# Mutational analysis of a nanobody interface with Klumppvirus Gp74

Target, Gp74 from Klumppvirus (possibly a single domain): MMTYKEYEIMQINMLANLPYTRIRHINKSHSENKSHLCVNCGAELTKFYYSTASYKVNIPFKIVYTDTFLYLAVCSDTKGCYQRYCERIDNNVNG

Starting binder, a nanobody of 116 residues: EVQLVESGGGLVQAGGSLRLFCAASGFNISLSSMAWLRQAPGKRREWVALIYINGRTDYADSVKDRFTISRDNAKNTVSLQMNSLKPEDTAIYFCARFTVGRGPLWGQGTQVTVSS

Predicted complex (target, then binder):
């Protein structure tokens, strides 16, 4: 299983090697009008709430605007991101 | 050696269907988000479909409801089912890995040509 330090380094390297034009930082006070999932851990970063008919930011994240028109969302909290990633890959994964 | 190899491209009539495959080696695709991108002549490479590590999918507006990305963990492959093909879908299609801390890994691409 990948260590947290290895995971952190890999996320830094991903951003350093991914051509992008802009990064936008999204916290819980921001409004978002769509579903976002973290490309690294798969977490639901925004959720739709039927009571308000709107999306709310659940987990703070960054949007990386790549030059291929792919807008990647990545958790801002690398430690929380790592924990969710480990939980996901640890379940039923047999080599 | 980490590698992606695309296949399944070819010539198809407008309105037809085609299925692309991406074989991964040197890593387990179940541990990464994977994408399909395409590049038409004279245009920038653009994303087409993304499958997240948890299995959720997302698509470019131009291909929604026509294309389906899927993953076969047992075969370590990602595929792209393309239905209702149009001449504007003509492009070289690339498979890509975007997670796990390395820069994007690209395959060599597979040509799709849609005739009118």
């Amino acid at each position: 299983m990948m260590t947290y330090k290895e995971y952190e380094i890999m996320q830094i390297n991903m951003l350093a090697n991914l051509p992008y034009t802009r990064i936008r930082h999204i916290n819980k006070s921001h409004s978002e009008n769509k579903s976002h999932l973290c490309v690294n851990c798969g977490a639901e970063l925004t959720k739709f709430y039927y009571s308000t008919a709107s999306y709310k930011v659940n987990i703070p994240f960054k949007i990386v605007y790549t030059d291929t028109f792919l807008y990647l969302a990545v958790c801002s909290d690398t430690k929380g991101c790592y924990q969710r990633y480990c939980e996901r890959i640890d379940n039923n994964v047999n080599g | 050696e980490v590698q992606l190899v695309e296949s399944g491209g070819g010539l198809v009539q407008a309105g037809g269907s085609l299925r692309l495959f991406c074989a991964a080696s040197g890593f387990n695709i179940s541990l990464s988000s994977m994408a399909w991108l395409r590049q038409a002549p004279g245009k920038r490479r653009e994303w087409v479909a993304l499958i997240y590590i948890n299995g959720r999918t997302d698509y470019a507006d131009s291909v929604k409801d026509r294309f389906t990305i899927s993953r076969d963990n047992a075969k370590n492959t990602v595929s792209l089912q393309m239905n209702s093909l149009k001449p504007e879908d003509t492009a070289i299609y690339f498979c890509a890995r975007f997670t796990v801390g390395r820069g994007p890994l690209w395959g060599q691409g597979t040509q799709v040509t849609v005739s009118s």

The site on Gp74 comprised two helical surfaces, around Met10 and Tyr85, a loop from Ser35 to Gly42, and a strand bearing Phe69, Leu70 and Leu72. Initially, the nanobody's CDR1 and CDR2 covered the loop and the Tyr85 helix, its framework lay along the strand, and CDR3 reached target Met10, Leu18, Leu70 and Leu72. Numbering runs sequentially along each chain, without an antibody scheme.

All structures and outcomes came from a predictive model, not from measurement, and real binding may differ. Each mutant was made from, and compared with, the best design so far, termed the current lead.

## The three CDR loops and their target surfaces

The mutant combining L31T, F98Q and P104E was predicted to be neutral, and the starting design was retained. In CDR3, Gln98 gave up the phenylalanine's nonpolar contacts with target Leu18, Leu70 and Leu72 for glancing ones, and Glu104 lost target Leu18. In CDR1, Thr31 kept target Ile89 and added a backbone hydrogen bond to Tyr85. Gains and losses may have cancelled.

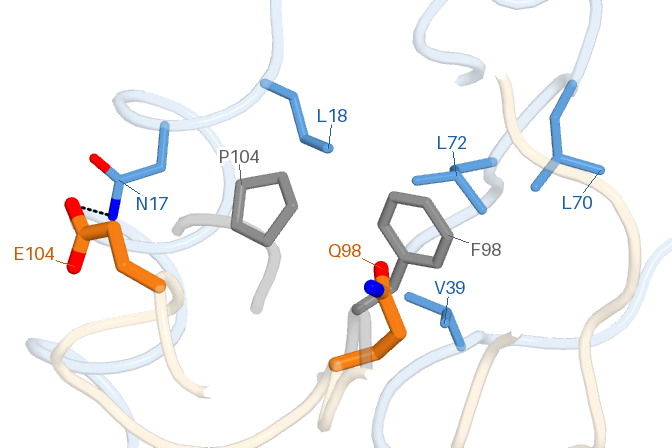
F98Q and P104E near target Leu18, Leu70 and Leu72, with old side chains in gray, new ones in orange and target residues in blue. Each close-up shows one of several predicted models, with close polar atoms joined by dashes; the text counts only contacts that most of the models share.

L105Y strengthened the modelled interaction and gave a new lead. Leu105 in CDR3 had made no lasting contact, whereas tyrosine lay against target Asn13, Met14 and Asn17 and hydrogen-bonded to the Met14 backbone. A ring with a polar tip plausibly suited this partly polar helix face.

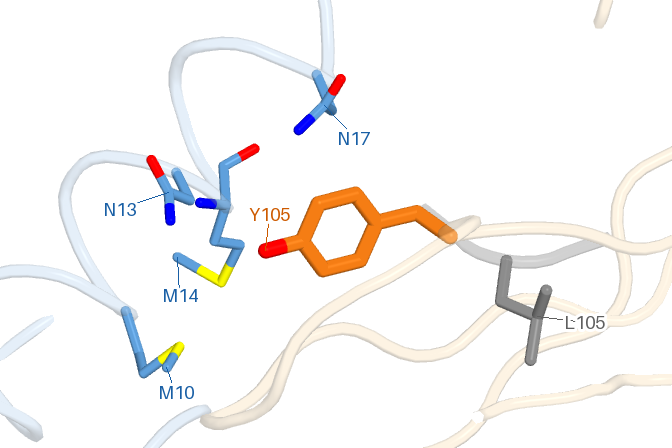
L105Y beside target Met10, Asn13, Met14 and Asn17.

Together, Y52T, N54K and R102Y were predicted to be strongly deleterious, leaving no reliably placed complex. In CDR2, Tyr52 had rested on target Leu37 and Val39, while Asn54 only grazed the target; Arg102 in CDR3 had no consistent partner. Losing the aromatic ring was a likely cause, although the mutations were not separated.

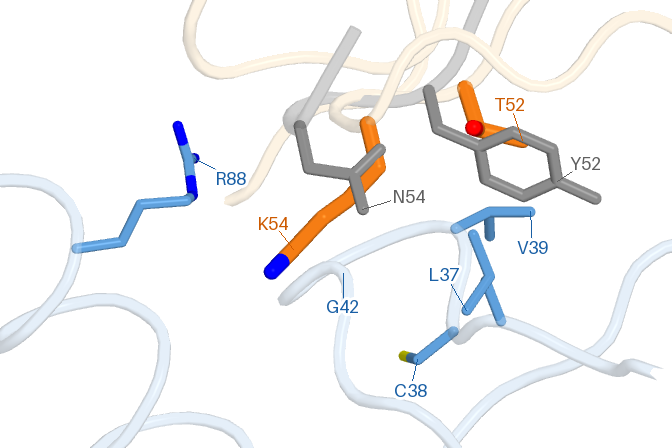
Y52T and N54K with target Leu37, Cys38, Val39, Gly42 and Arg88.

A35L, in CDR1, was superior by the score and was carried forward. Alanine had made no stable contact, but leucine reached target Leu70, probably filling a nonpolar gap. Elsewhere, binder Leu31 gained a backbone hydrogen bond to target Tyr85, binder Arg44 met target Phe69, and binder Tyr52 added target Cys38.

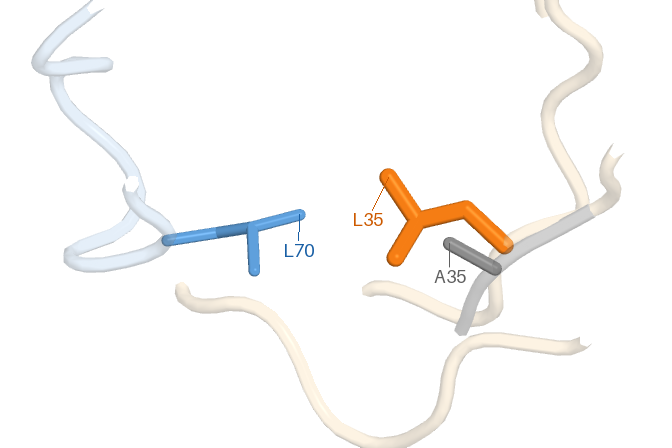
A35L next to target Leu70.

With S33P, I53T and V100N, binding became far less likely by the model, which found no dependable arrangement. Ser33 in CDR1 had hydrogen-bonded to the target Val39 backbone, which proline cannot do as a donor. Binder Ile53 had contacted target Cys41, Tyr85 and Arg88, and binder Val100 target Met2; both were made more polar. Any of these changes could have been responsible.

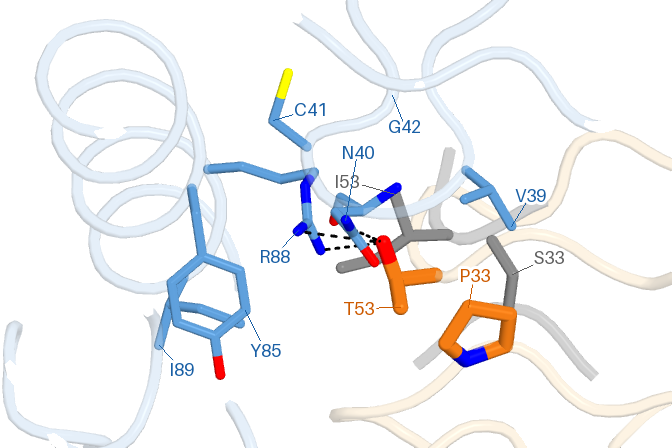
I53T and S33P with target Val39, Cys41, Tyr85 and Arg88.

The L35A, T99S and Y105Q mutant was expected to be a much weaker binder. Restoring Ala35 removed the contact with target Leu70. In CDR3, Thr99 had touched target Met10 and Asn40, but serine merely brushed Met14. Neither Tyr105 in the current lead nor Gln105 held a persistent contact, so the losses at 35 and 99 offered the more visible explanation.

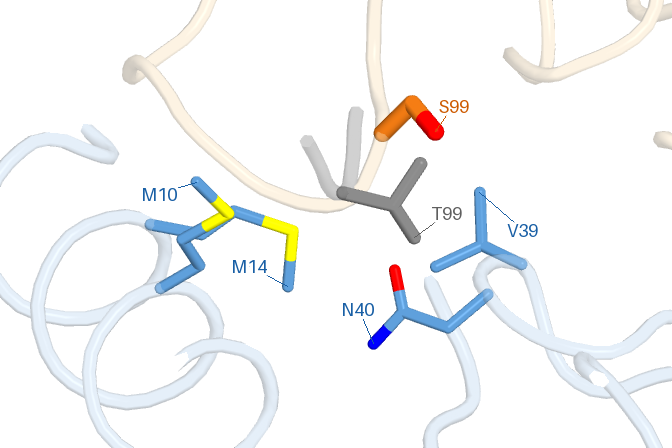
T99S among target Met10, Met14, Val39 and Asn40.

The combination of L31N, T99L and V100I was predicted to be beneficial and became the current lead. Asn31 preserved the contacts with target Tyr85 and Ile89, while Ile100 exchanged target Met2 for a marginal approach to Met10. Leu99 kept target Asn40 and reached Tyr7 and Tyr85 in place of Met10. Bridging these aromatic residues may have helped, though binder Ser30 also gained a backbone hydrogen bond to target Asn92.

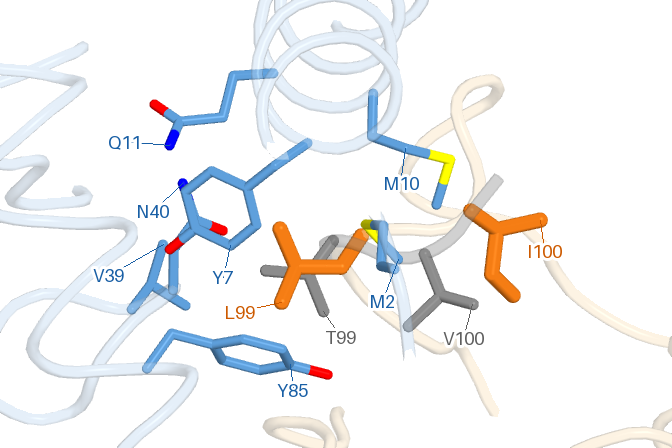
T99L and V100I with target Met2, Tyr7, Met10, Asn40 and Tyr85.

## The Cys38 loop and the adjoining strand

Y52K alone was predicted to be severely deleterious, and the nanobody could no longer be positioned with confidence. Tyr52 had covered target Leu37, Cys38 and Val39. A flexible, charged lysine was presumably a poor substitute for a flat ring on this nonpolar stretch.

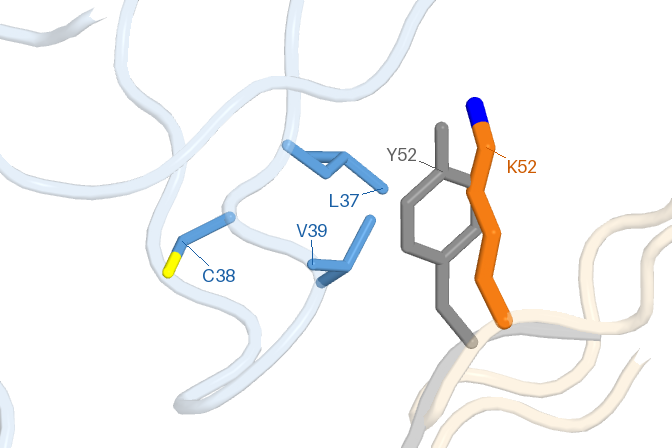
Y52K against target Leu37, Cys38 and Val39.

S33V, I53V and R102Y made the modelled interaction much weaker, with no trustworthy complex. Val33 lacked the hydroxyl available to bond with the target Val39 backbone, and Val53 offered less surface to target Cys41, Tyr85 and Arg88. Arg102 had only skimmed target Asn13 and Asn17. The individual effects remained unresolved.

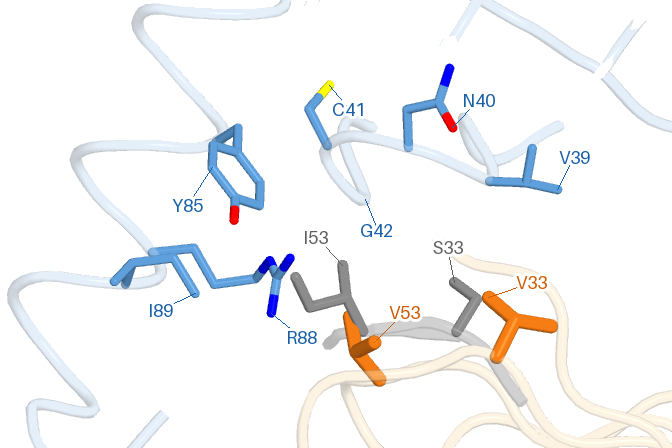
I53V and S33V with target Val39, Cys41, Tyr85 and Arg88.

The mutant carrying S30E, L50M and R56L was far inferior by the score. In CDR2, Met50 made firmer contact with target Leu70, but Leu56, though still touching target Leu37, lost the arginine's hydrogen bond to target Ser35 and salt bridge to target Glu44. Glu30 touched target Asn92 without the former backbone hydrogen bond. Binder Asn31, Leu35 and Arg44 also lost interactions, suggesting a wider disturbance.

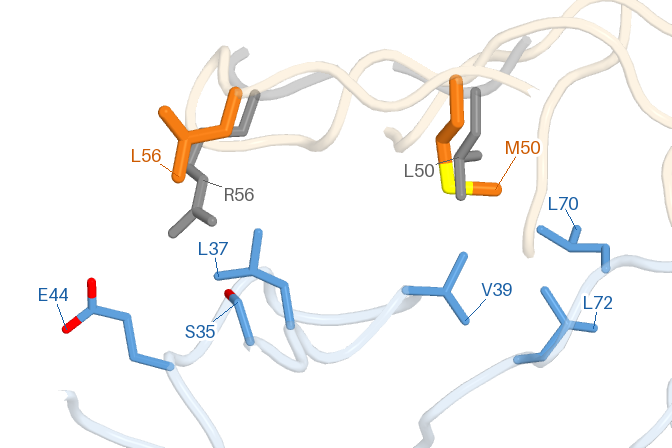
R56L and L50M with target Ser35, Leu37, Glu44 and Leu70.

## CDR3 along the Met10 helix, and the neighbouring loops

R102K was predicted to be neutral and was not adopted. Arginine had made only fleeting contact with target Asn13 and Asn17, and lysine had no regular partner, consistent with a peripheral position tolerating either positive side chain.

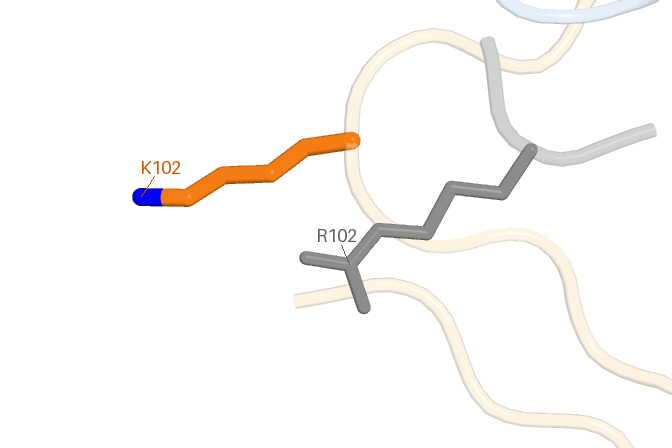
R102K, with the old binder laid onto the new pose and no target residue close enough to be drawn.

Introducing N31F, F98W and G103I gave what was expected to be a far weaker binder. Phe31 touched target Ile89 and Val93 but lost the backbone bond to Tyr85. Trp98 kept target Val39 and Leu72, traded Met14 for Leu18 and hydrogen-bonded to Asn40, while Ile103 settled against target Asn17. However, binder Ser33, Leu35 and Leu37 lost their packing against target Val39, Leu70 and Thr68, respectively. The added bulk may have shifted the nanobody.

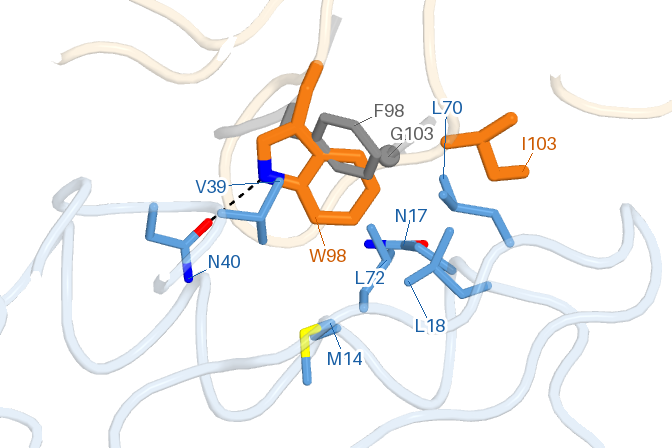
F98W and G103I with target Met14, Asn17, Leu18, Val39, Asn40 and Leu72.

G103D weakened the modelled interaction. Glycine had lain loosely near target Asn13, Met14 and Asn17, and aspartate remained marginally near Asn17 alone. These faint contacts explained little; the loop may have needed glycine's backbone freedom.

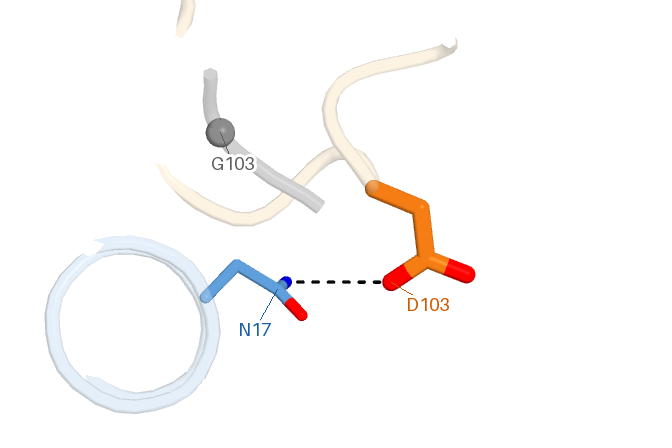
G103D near target Asn17, with the old binder laid onto the new pose.

P104M was inferior by the score as well. Methionine retained the proline's contact with target Leu18, but binder Phe98 lost target Met14, and binder Leu99 moved from target Tyr7 to Met10. An indirect rearrangement of CDR3 was possible, although the earlier mutant containing P104E had been neutral, so proline did not appear indispensable.

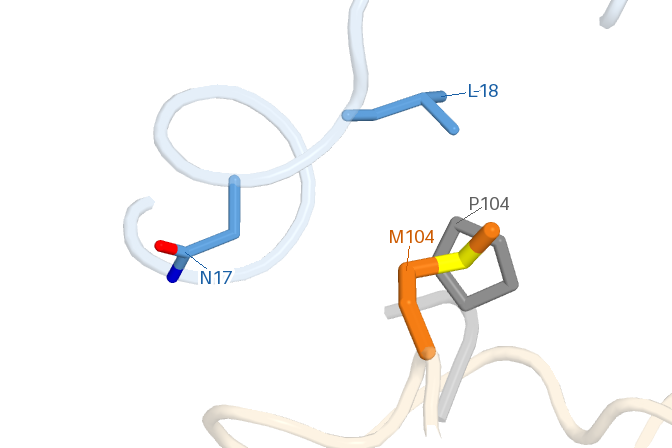
P104M beside target Asn17 and Leu18.

The L99R mutant was less likely to bind, by the model. Leucine had fitted against target Tyr7, Asn40 and Tyr85, whereas arginine only grazed Met10. This largely aromatic niche probably accommodated a compact nonpolar group better than a long, charged one.

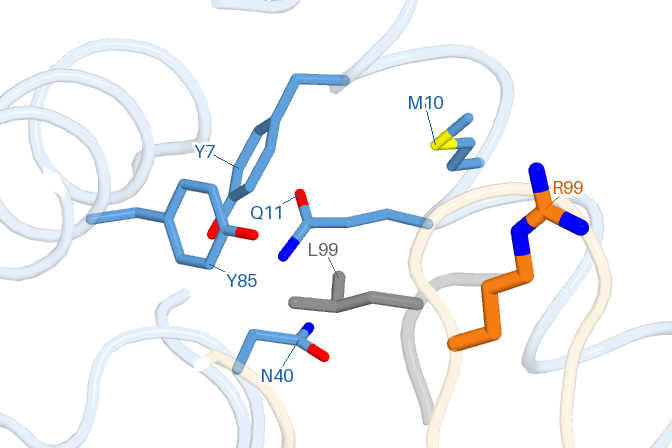
L99R with target Tyr7, Met10, Asn40 and Tyr85.

S33G, Y52L and I100L were jointly predicted to be highly deleterious, and no credible complex emerged. Gly33 removed the side chain that had engaged target Val39, and Leu52 removed the ring covering target Leu37 to Val39. Because Ile100 had scarcely reached target Met10, the two changes facing the loop were the likelier causes.

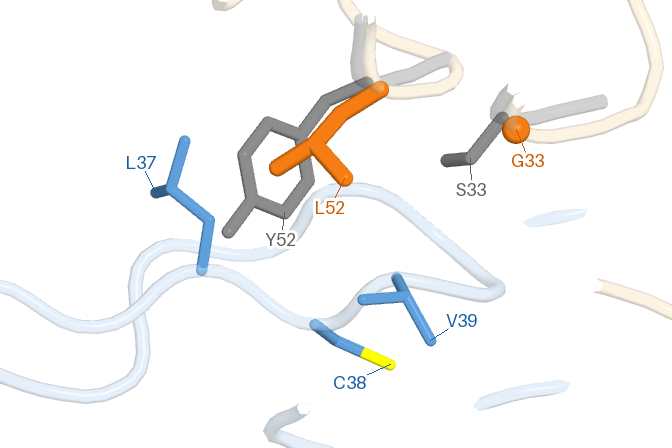
Y52L and S33G with target Leu37, Cys38 and Val39.

The mutant with I29V, I100V and G101F was expected to be a stronger binder and replaced the current lead. Position 29 in CDR1 had no lasting contact either way. Where Gly101 had hardly met the helix, phenylalanine spread across target Glu6, Ile9 and Met10. The backbones of Phe101 and the restored Val100 hydrogen-bonded to target Asn13, and binder Leu99 gained target Met10. The ring was a plausible contributor, but was not tested alone.

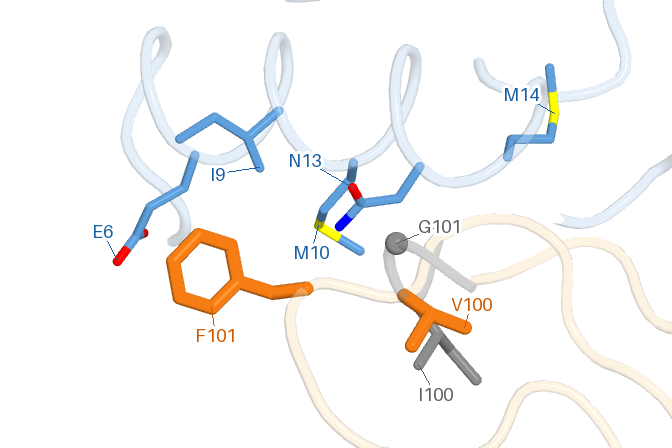
G101F and I100V with target Glu6, Ile9, Met10, Asn13 and Met14.

Y52W made binding much less likely by the model, which could not place the nanobody reliably. Tryptophan preserved aromaticity at the position covering target Leu37, Cys38 and Val39, so its failure suggested that tyrosine's particular size, shape or hydroxyl mattered.

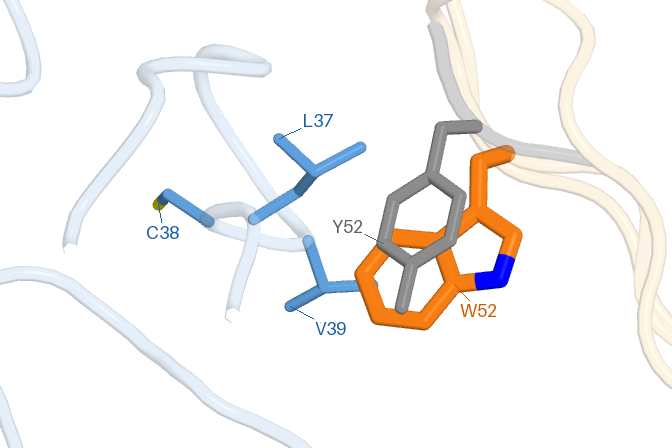
Y52W against target Leu37, Cys38 and Val39.

## The interface as a whole

The best design carried I29V, L31N, A35L, T99L, G101F and L105Y. It was far superior to the starting nanobody by the score, and its interface was predicted with confidence.

Final sequence: EVQLVESGGGLVQAGGSLRLFCAASGFNVSNSSMLWLRQAPGKRREWVALIYINGRTDYADSVKDRFTISRDNAKNTVSLQMNSLKPEDTAIYFCARFLVFRGPYWGQGTQVTVSS

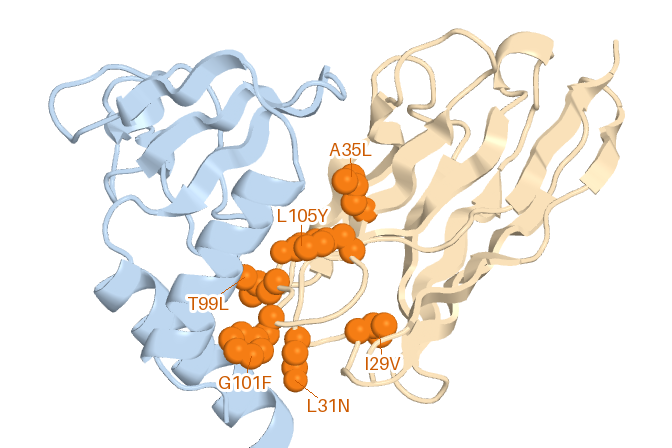
The final complex, with the target in pale blue, the binder in pale orange and side chains differing from the start as orange spheres.

The predictions favored tyrosine at binder position 52, over target Leu37 to Val39, supported by Ser33 bonding to the target Val39 backbone and Ile53 against target Cys41, Tyr85 and Arg88. Along the strand, they favored leucine at binder position 35 against target Leu70. Binder Leu37, Arg44, Glu46 and Trp47 also engaged target Asp67 to Leu70, but these framework positions were never varied.

In CDR3, the preferred design placed Leu99 between target Tyr7 and Tyr85, and Phe101 over target Ile9 and Met10, with backbone hydrogen bonds to target Asn13. Tyrosine was favored at binder position 105, beside target Asn13 and Asn17. Binder Phe98 covered a nonpolar patch around target Leu72, although glutamine was tolerated there in one combination.

The predictions argued against replacing binder Tyr52, even with another aromatic residue, and against arginine at 99, aspartate at 103 or methionine at 104. Changes to binder Ser33, Ile53 and Arg56 fared poorly only in combination, so the case for preserving them was less certain. Overall, the model favored keeping the contacts with the target's Cys38 loop while extending nonpolar and aromatic contact onto its strand and Met10 helix.